Editing a nanobody against a DUF2267 protein

The target was a DUF2267 domain-containing protein from Pseudomonadota, possibly just one domain of it. The site was a mostly helical surface mixing hydrophobic and charged side chains, and the binder was a 125-residue nanobody. All structures and effects here were computed, and none was measured.

Target sequence: MSLTGLEVFDETLHKTNTWLKEIGEMLGSDRREAYQALRAVLHCLRDRLTIDEAAHLGEQLPMLIRGIYYEAWRPAGKPEKIRSREEFLALIDTRLPNTALVNREDAVRAVFQTLENHVSAGEIGHVVQSLPKEIRALWPVTWASSGPAAK

Starting nanobody: EVQLVESGGGLVQPGGSLRLSCAASGFTVSKFLVAWFRQAPGKEREGVSGIKTSDGSIYYADSVKGRFTISSDNAKNTVYLQMNSLRPEDTAVYYCARFFPNDFEPLDPRGYVYWGKGTLVTVSS

Computed backbone of the complex, before any changes:
Amino acid sequence: MSLTGLEVFDETLHKTNTWLKEIGEMLGSDRREAYQALRAVLHCLRDRLTIDEAAHLGEQLPMLIRGIYYEAWRPAGKPEKIRSREEFLALIDTRLPNTALVNREDAVRAVFQTLENHVSAGEIGHVVQSLPKEIRALWPVTWASSGPAAK
Amino acid sequence: EVQLVESGGGLVQPGGSLRLSCAASGFTVSKFLVAWFRQAPGKEREGVSGIKTSDGSIYYADSVKGRFTISSDNAKNTVYLQMNSLRPEDTAVYYCARFFPNDFEPLDPRGYVYWGKGTLVTVSS
């Protein structure tokens, strides 16, 4: 039975709740904290991509998540010149509320894992290849391990 | 921020025992897989034992089964490794680490993203 009376709205709510559940389980957090992590990480990732790359990734996001992703986007001046892991994580900190109990690196890893779970492997490959090595290393699995690990 | 602080290492005779402690901060120990790794001079870091109390998972490397026991005190946010019947080949720096959920095996170091600085265990022969 449709909760909103329109299947496409019910579907995007369902998909959004699925993503938030996955993120929350990885973070050991509730849905509110998972949402804060999702929003912060998507915005910082979007702003580190070229306009074309950000648009291509956006095409594969559920409708509501895409709305979150595009909120307040200013494409002029992108990609932002952030090269180091610490710089990227510092931006995440500015997007998380002071009361957040979620670790910033955990937030990034959880959202990146969730993107990998739901976005095509081809698109993830394009996104990862466009990122500096240190930010690429925050992606899970094959992409995180594709470069040499420091001993 | 996530921190893991090991303690309890030292010099012990073969056949002896030590208890290692891993005090965690910045996360709730029971919600995550926390594991001990060790690295002997000239060797690769290897998994020893891991525990995730939220789902009841406990893991041991074959080389330590029956001799080592992992446990946690969730009220103290601390994981322990009781090491009995120690052998010279157990000599290593022991690290505490926290898993980030992924497809790596529970004792594969590639699945661990937060590491302590280690505590030295020496079993003199």

Numbering is sequential along each chain, not by an antibody scheme. At the start, the binder's CDR3 loop did most of the work: R98 formed a salt bridge with target D106, Y114 hydrogen-bonded to the same aspartate, and F100 lay against target M26, D106, R109 and A110. In CDR1, K31 hydrogen-bonded to the backbone of target G28. All edits were in the binder, and each trial was compared with the parent sequence, meaning the best design up to then.

Introducing P101Y and D103N in the first trial greatly increased predicted affinity. In CDR3, the proline had touched target M26, whereas the tyrosine reached Q113, P140 and W143, plausibly a good setting for an aromatic ring. Binder N103 only grazed target Q113. The pose shifted, bringing binder V113 against target W143 and framework W115 against target P148. Both edits entered the parent sequence.

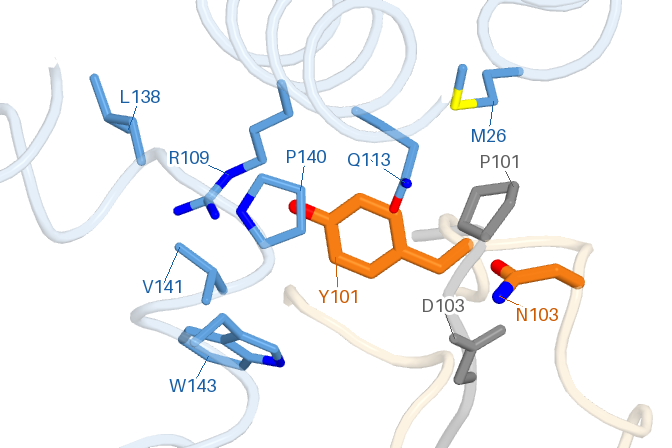
P101Y and D103N near target M26, Q113, P140 and W143, with old side chains gray, new ones orange and target residues blue. Dashes in these pictures mark polar contacts in a single prediction; only those that persist from model to model count as bonds in the text.

For Y112F with V113P, both in CDR3, predicted binding went up. Either ring at 112 only brushed target W143, and the proline kept the valine's contacts with target R109 and W143. Nearby, the backbone of binder R110 gained a hydrogen bond to that tryptophan. Proline may have stiffened the loop in a useful shape, though this trial could not separate the edits. Both were kept.

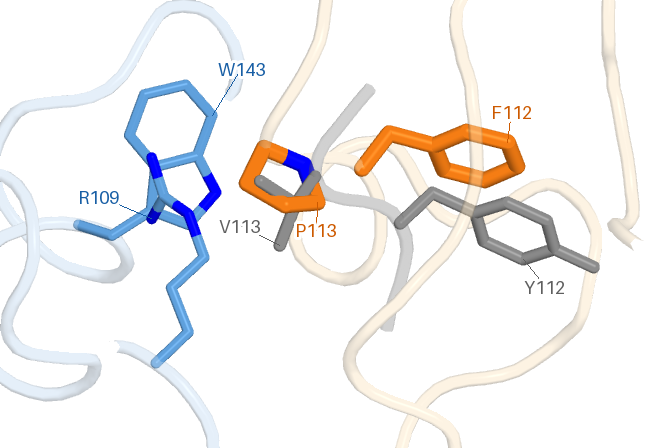
Y112F and V113P with target R109 and W143.

In silico, F100L raised affinity. The phenylalanine had touched target M26, L27, D106, R109 and A110, while leucine kept just M26 and R109. However, binder K31, F32 and Y114 now settled against target G28, L27 and D106, respectively. The smaller hydrophobic side chain perhaps let its neighbors seat better. F100L joined the parent sequence.

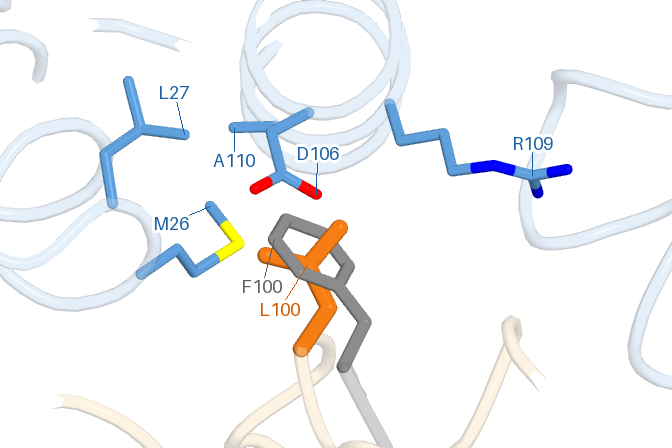
F100L among target M26, L27, D106, R109 and A110.

Introducing R98K and F112L sharply decreased predicted affinity and left no reliable pose. In the parent sequence, R98 paired with target D106 and the F112 backbone hydrogen-bonded to target W143. Lysine keeps the charge but lacks arginine's reach and forked head, which may have mattered, as may the loss of the ring. The pair was dropped.

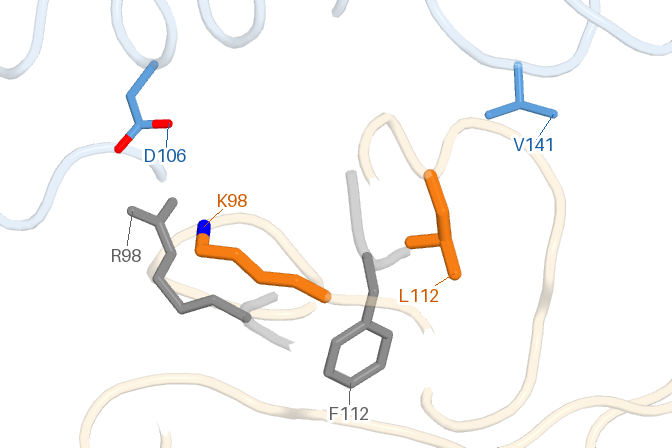
R98K and F112L with target D106 and V141.

With G26L and Y101R, predicted binding fell steeply. Position 26, in CDR1, hardly met target N103 before or after. The arginine hydrogen-bonded to target Q113 and the P140 backbone but lost the tyrosine's hold on target R109, where another positive charge may be unwelcome. Binder E1 also ended up near the like-charged target E86. Neither edit was kept.

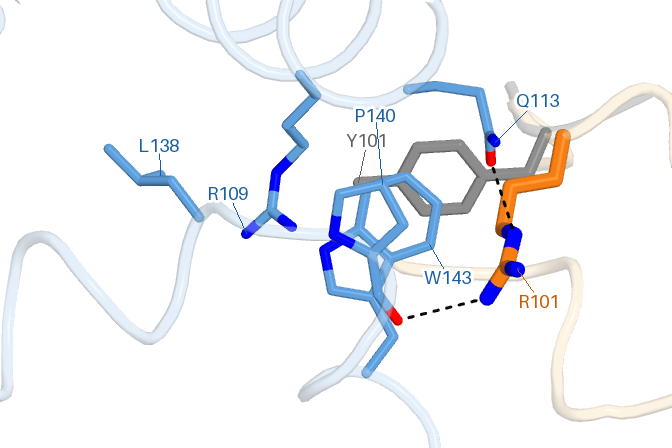
Y101R near target R109, Q113, L138, P140 and W143.

The modelled affinity of L100F with Y101L was about the same as that of the parent sequence. Phenylalanine recovered its broad footprint, while leucine at 101 touched only target P140, giving up R109 and Q113. New hydrogen bonds from binder N102 and N103 to target Q113 and N117, respectively, may have compensated. The parent sequence stayed as it was.

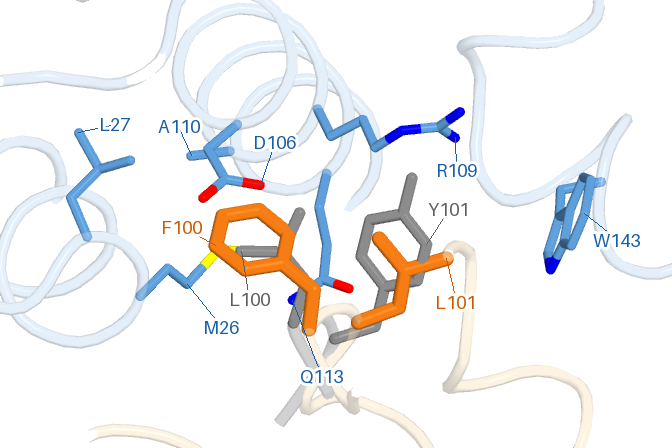
L100F and Y101L with target M26, D106, R109, Q113 and W143.

Introducing F112A and P113T cut predicted affinity heavily. Alanine lost the backbone hydrogen bond to target W143, and threonine only skimmed target D106 and R109. Binder Y101 and Y114 also lost hydrogen bonds to target R109 and D106, respectively, suggesting that this stretch had helped position the rest of CDR3. Both edits were discarded.

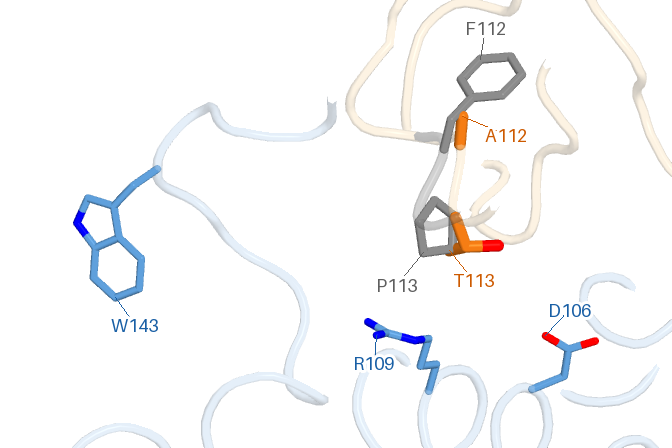
F112A and P113T with target D106, R109 and W143.

For F32L with L100M, predicted binding went far down. Leucine in CDR1 still rested on target L27, and methionine kept target M26 and R109 while adding D106. The contacts did not explain the loss, and the pair was set aside.

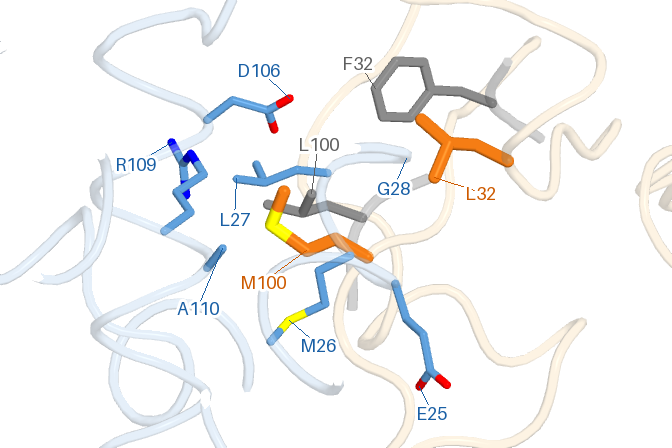
F32L and L100M near target M26, L27, D106 and R109.

In silico, P113S lowered affinity greatly, with no dependable pose. The proline had lain against target R109. Serine offers less nonpolar surface and frees the backbone, and either could have unsettled the loop. Proline stayed.

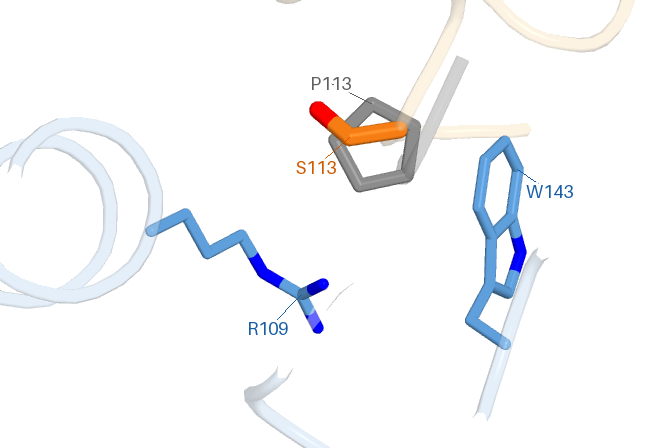
P113S with target R109 and W143.

Introducing L100G caused a large drop in predicted affinity. Without a side chain, the position lost target R109 and made only glancing contact with M26 and Q113. Binder Y101 and N102 found new hydrogen bonds, but these apparently could not replace the hydrophobic filling. Leucine was retained.

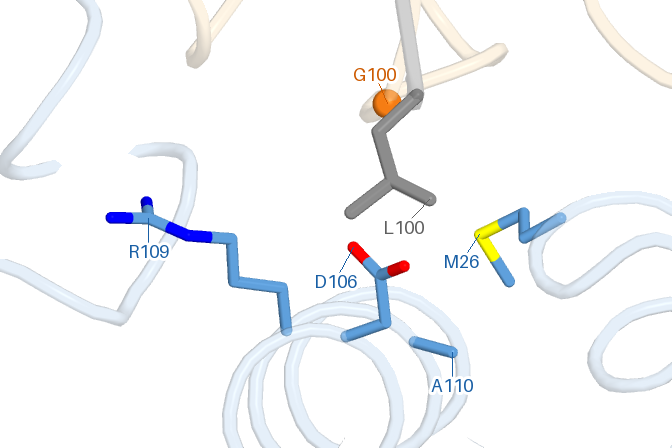
L100G with target M26, D106, R109 and A110.

With N102T in CDR3, predicted binding barely moved. The asparagine had only brushed target E25 and M26. Threonine sat more firmly against M26, but binder Y101 lost its hydrogen bond to target R109, so the changes may have cancelled. The edit was not adopted.

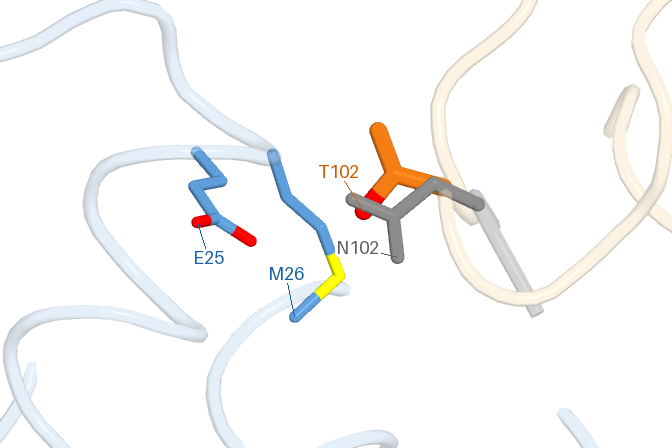
N102T beside target E25 and M26.

Modelled affinity for Y101P, a return to the starting residue, was far lower. Proline went back to target M26, abandoning R109, Q113 and P140. The pose shifted, and binder W115 came off target W143. Because N103 was still present, this suggested that the tyrosine had mattered in the first trial. The parent sequence kept it.

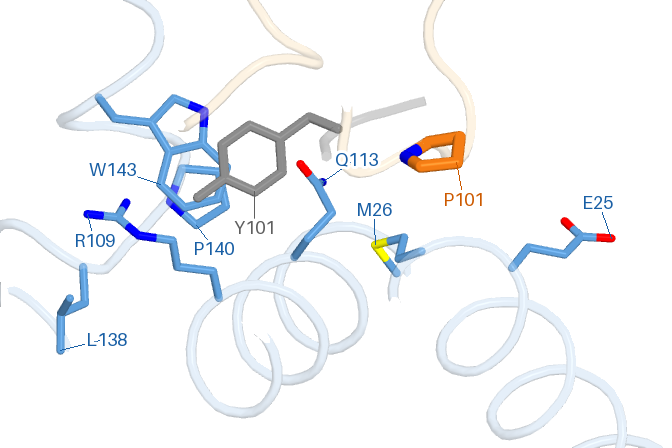
Y101P near target M26, R109, Q113, P140 and W143.

Introducing Y101P with N103D, which undid the first trial, also greatly decreased predicted affinity. No trustworthy pose emerged. The asparagine had scarcely touched target Q113, and Y101P alone had already been costly, so the aspartate's own effect remained unclear. Neither reversal was kept.

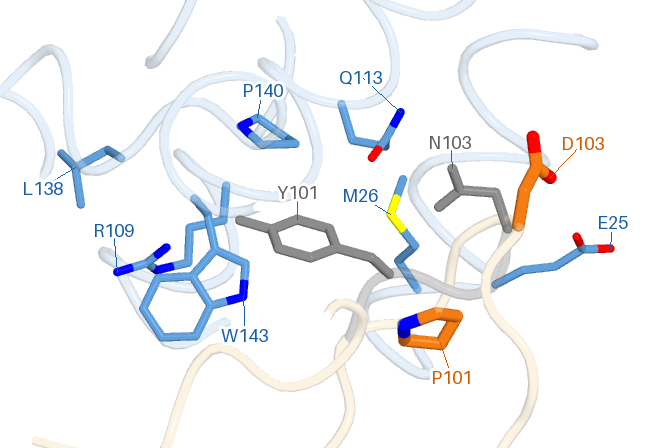
Y101P and N103D laid onto the parent sequence's pose, near target M26, R109, Q113 and P140.

For R98N with Y101I, predicted binding dropped sharply and the pose was uncertain. Neutral asparagine could not make the salt bridge to target D106, and isoleucine had no hydroxyl to offer target R109. Since leucine at 101 had been tolerated alongside F100, the missing hydroxyl was probably not the whole story. The pair was rejected.

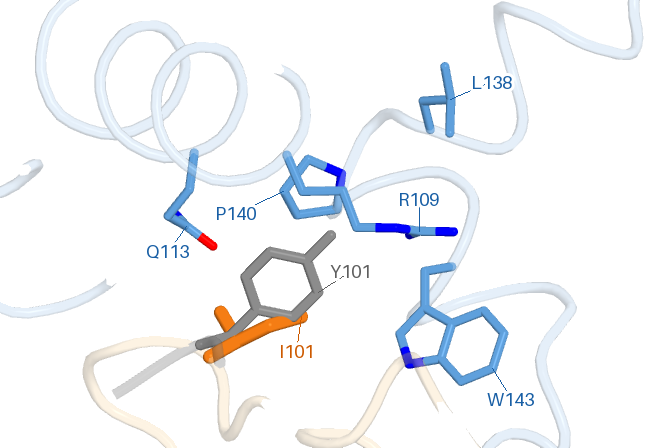
Y101I laid onto the parent sequence's pose, with target R109, Q113, P140 and W143.

In silico, R98K with P113F weakened binding greatly, again without a reliable pose. The edits altered both the salt-bridge partner of target D106 and the compact residue against target R109, where a phenyl ring may have been too bulky. Lysine at 98 had now featured in both this loss and an earlier one, but never alone. Neither edit went forward.

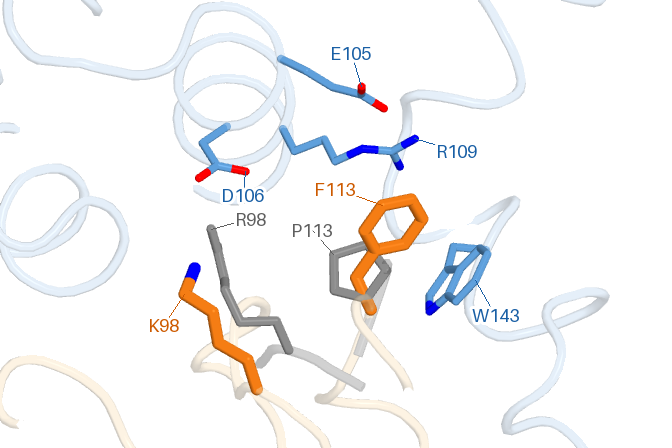
R98K and P113F with target E105, D106, R109 and W143.

Introducing N102F and Y114L reduced predicted affinity by a wide margin. The phenylalanine reached target E22 and M26, but leucine at 114 made no lasting contact. The tyrosine had lain along target E105, D106 and R109 and hydrogen-bonded to both the side chain and backbone of D106, so its removal was the likelier cause. Both edits were dropped.

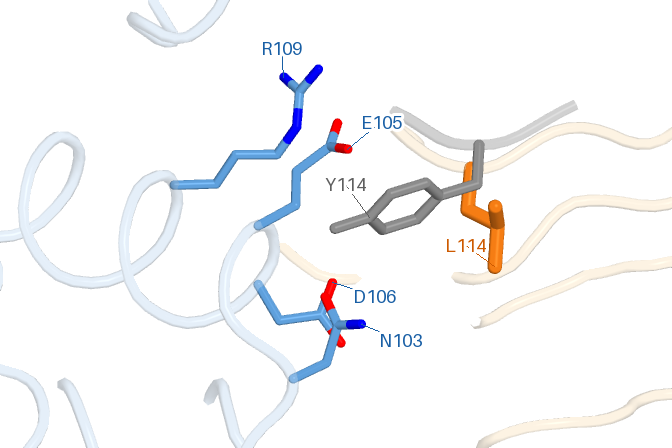
Y114L with target N103, E105, D106 and R109.

With L100Y and Y114Q, predicted binding was again far weaker. Tyrosine at 100 hardly reached target M26, and glutamine only grazed target E105, D106 and R109. Glutamine can form hydrogen bonds, but perhaps a ring was needed at 114 to hold the polar group in place. The parent sequence was unchanged.

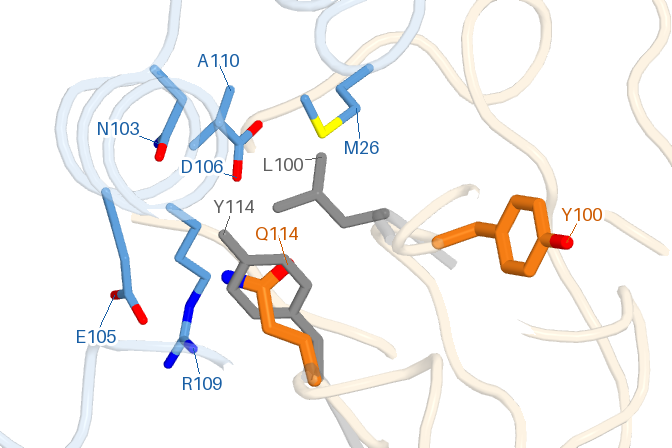
L100Y and Y114Q with target M26, E105, D106 and R109.

Modelled affinity for L100V with Y101L fell steeply, and no convincing pose was found. Y101L had been tolerated with phenylalanine at 100, so the difference lay with valine, which may have been too short to span target M26 and R109. The pair was not kept.

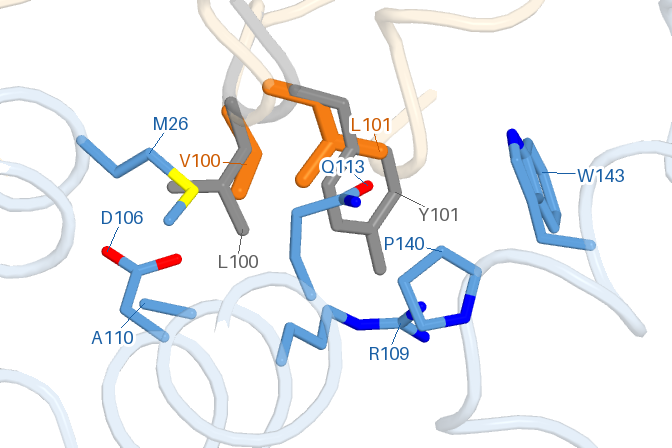
L100V and Y101L laid onto the parent sequence's pose, with target M26, R109, Q113 and P140.

The best design came from the third trial and carried F100L, P101Y, D103N, Y112F and V113P. It was predicted to bind far better than the starting nanobody, with a confidently modelled interface.

Final nanobody: EVQLVESGGGLVQPGGSLRLSCAASGFTVSKFLVAWFRQAPGKEREGVSGIKTSDGSIYYADSVKGRFTISSDNAKNTVYLQMNSLRPEDTAVYYCARFLYNNFEPLDPRGFPYWGKGTLVTVSS

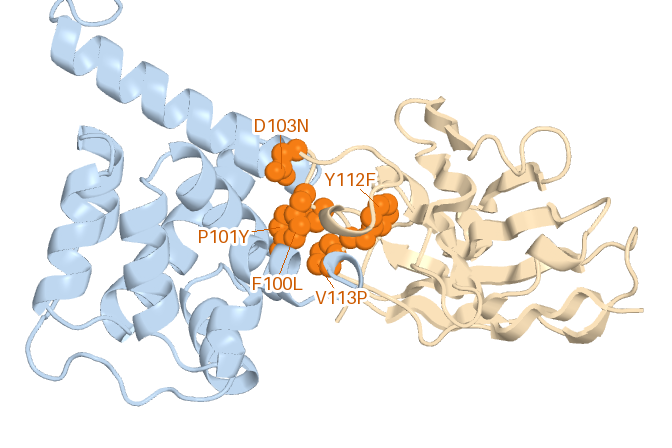
The whole final complex, with the target pale blue, the binder pale orange and side chains that differ from the start as orange spheres.

The predictions favored a binder that gripped target D106 and R109 and extended onto the nonpolar surface around target P140, W143 and P148. At D106, that meant arginine at binder 98 for the salt bridge and tyrosine at 114 for packing and hydrogen bonds. Every replacement of either fared badly, although always alongside another edit. Binder 100 needed a substantial hydrophobic side chain across target M26 and R109, preferably leucine. Tyrosine suited 101, lying against target Q113 and P140 while hydrogen-bonding to R109, and phenylalanine at 112 with proline at 113 was the favored pair near target W143 and R109. Binder K31 and F32 covered target G28 and L27, W115 covered target W143 and P148, and 102 accepted either asparagine or threonine.

The clearest things to avoid, by these predictions, were glycine at 100, proline at 101 and serine at 113, along with valine at 100 when 101 was leucine. Extra contacts at an edited residue did not reliably help, so an edit was best judged by how the whole interface settled around it.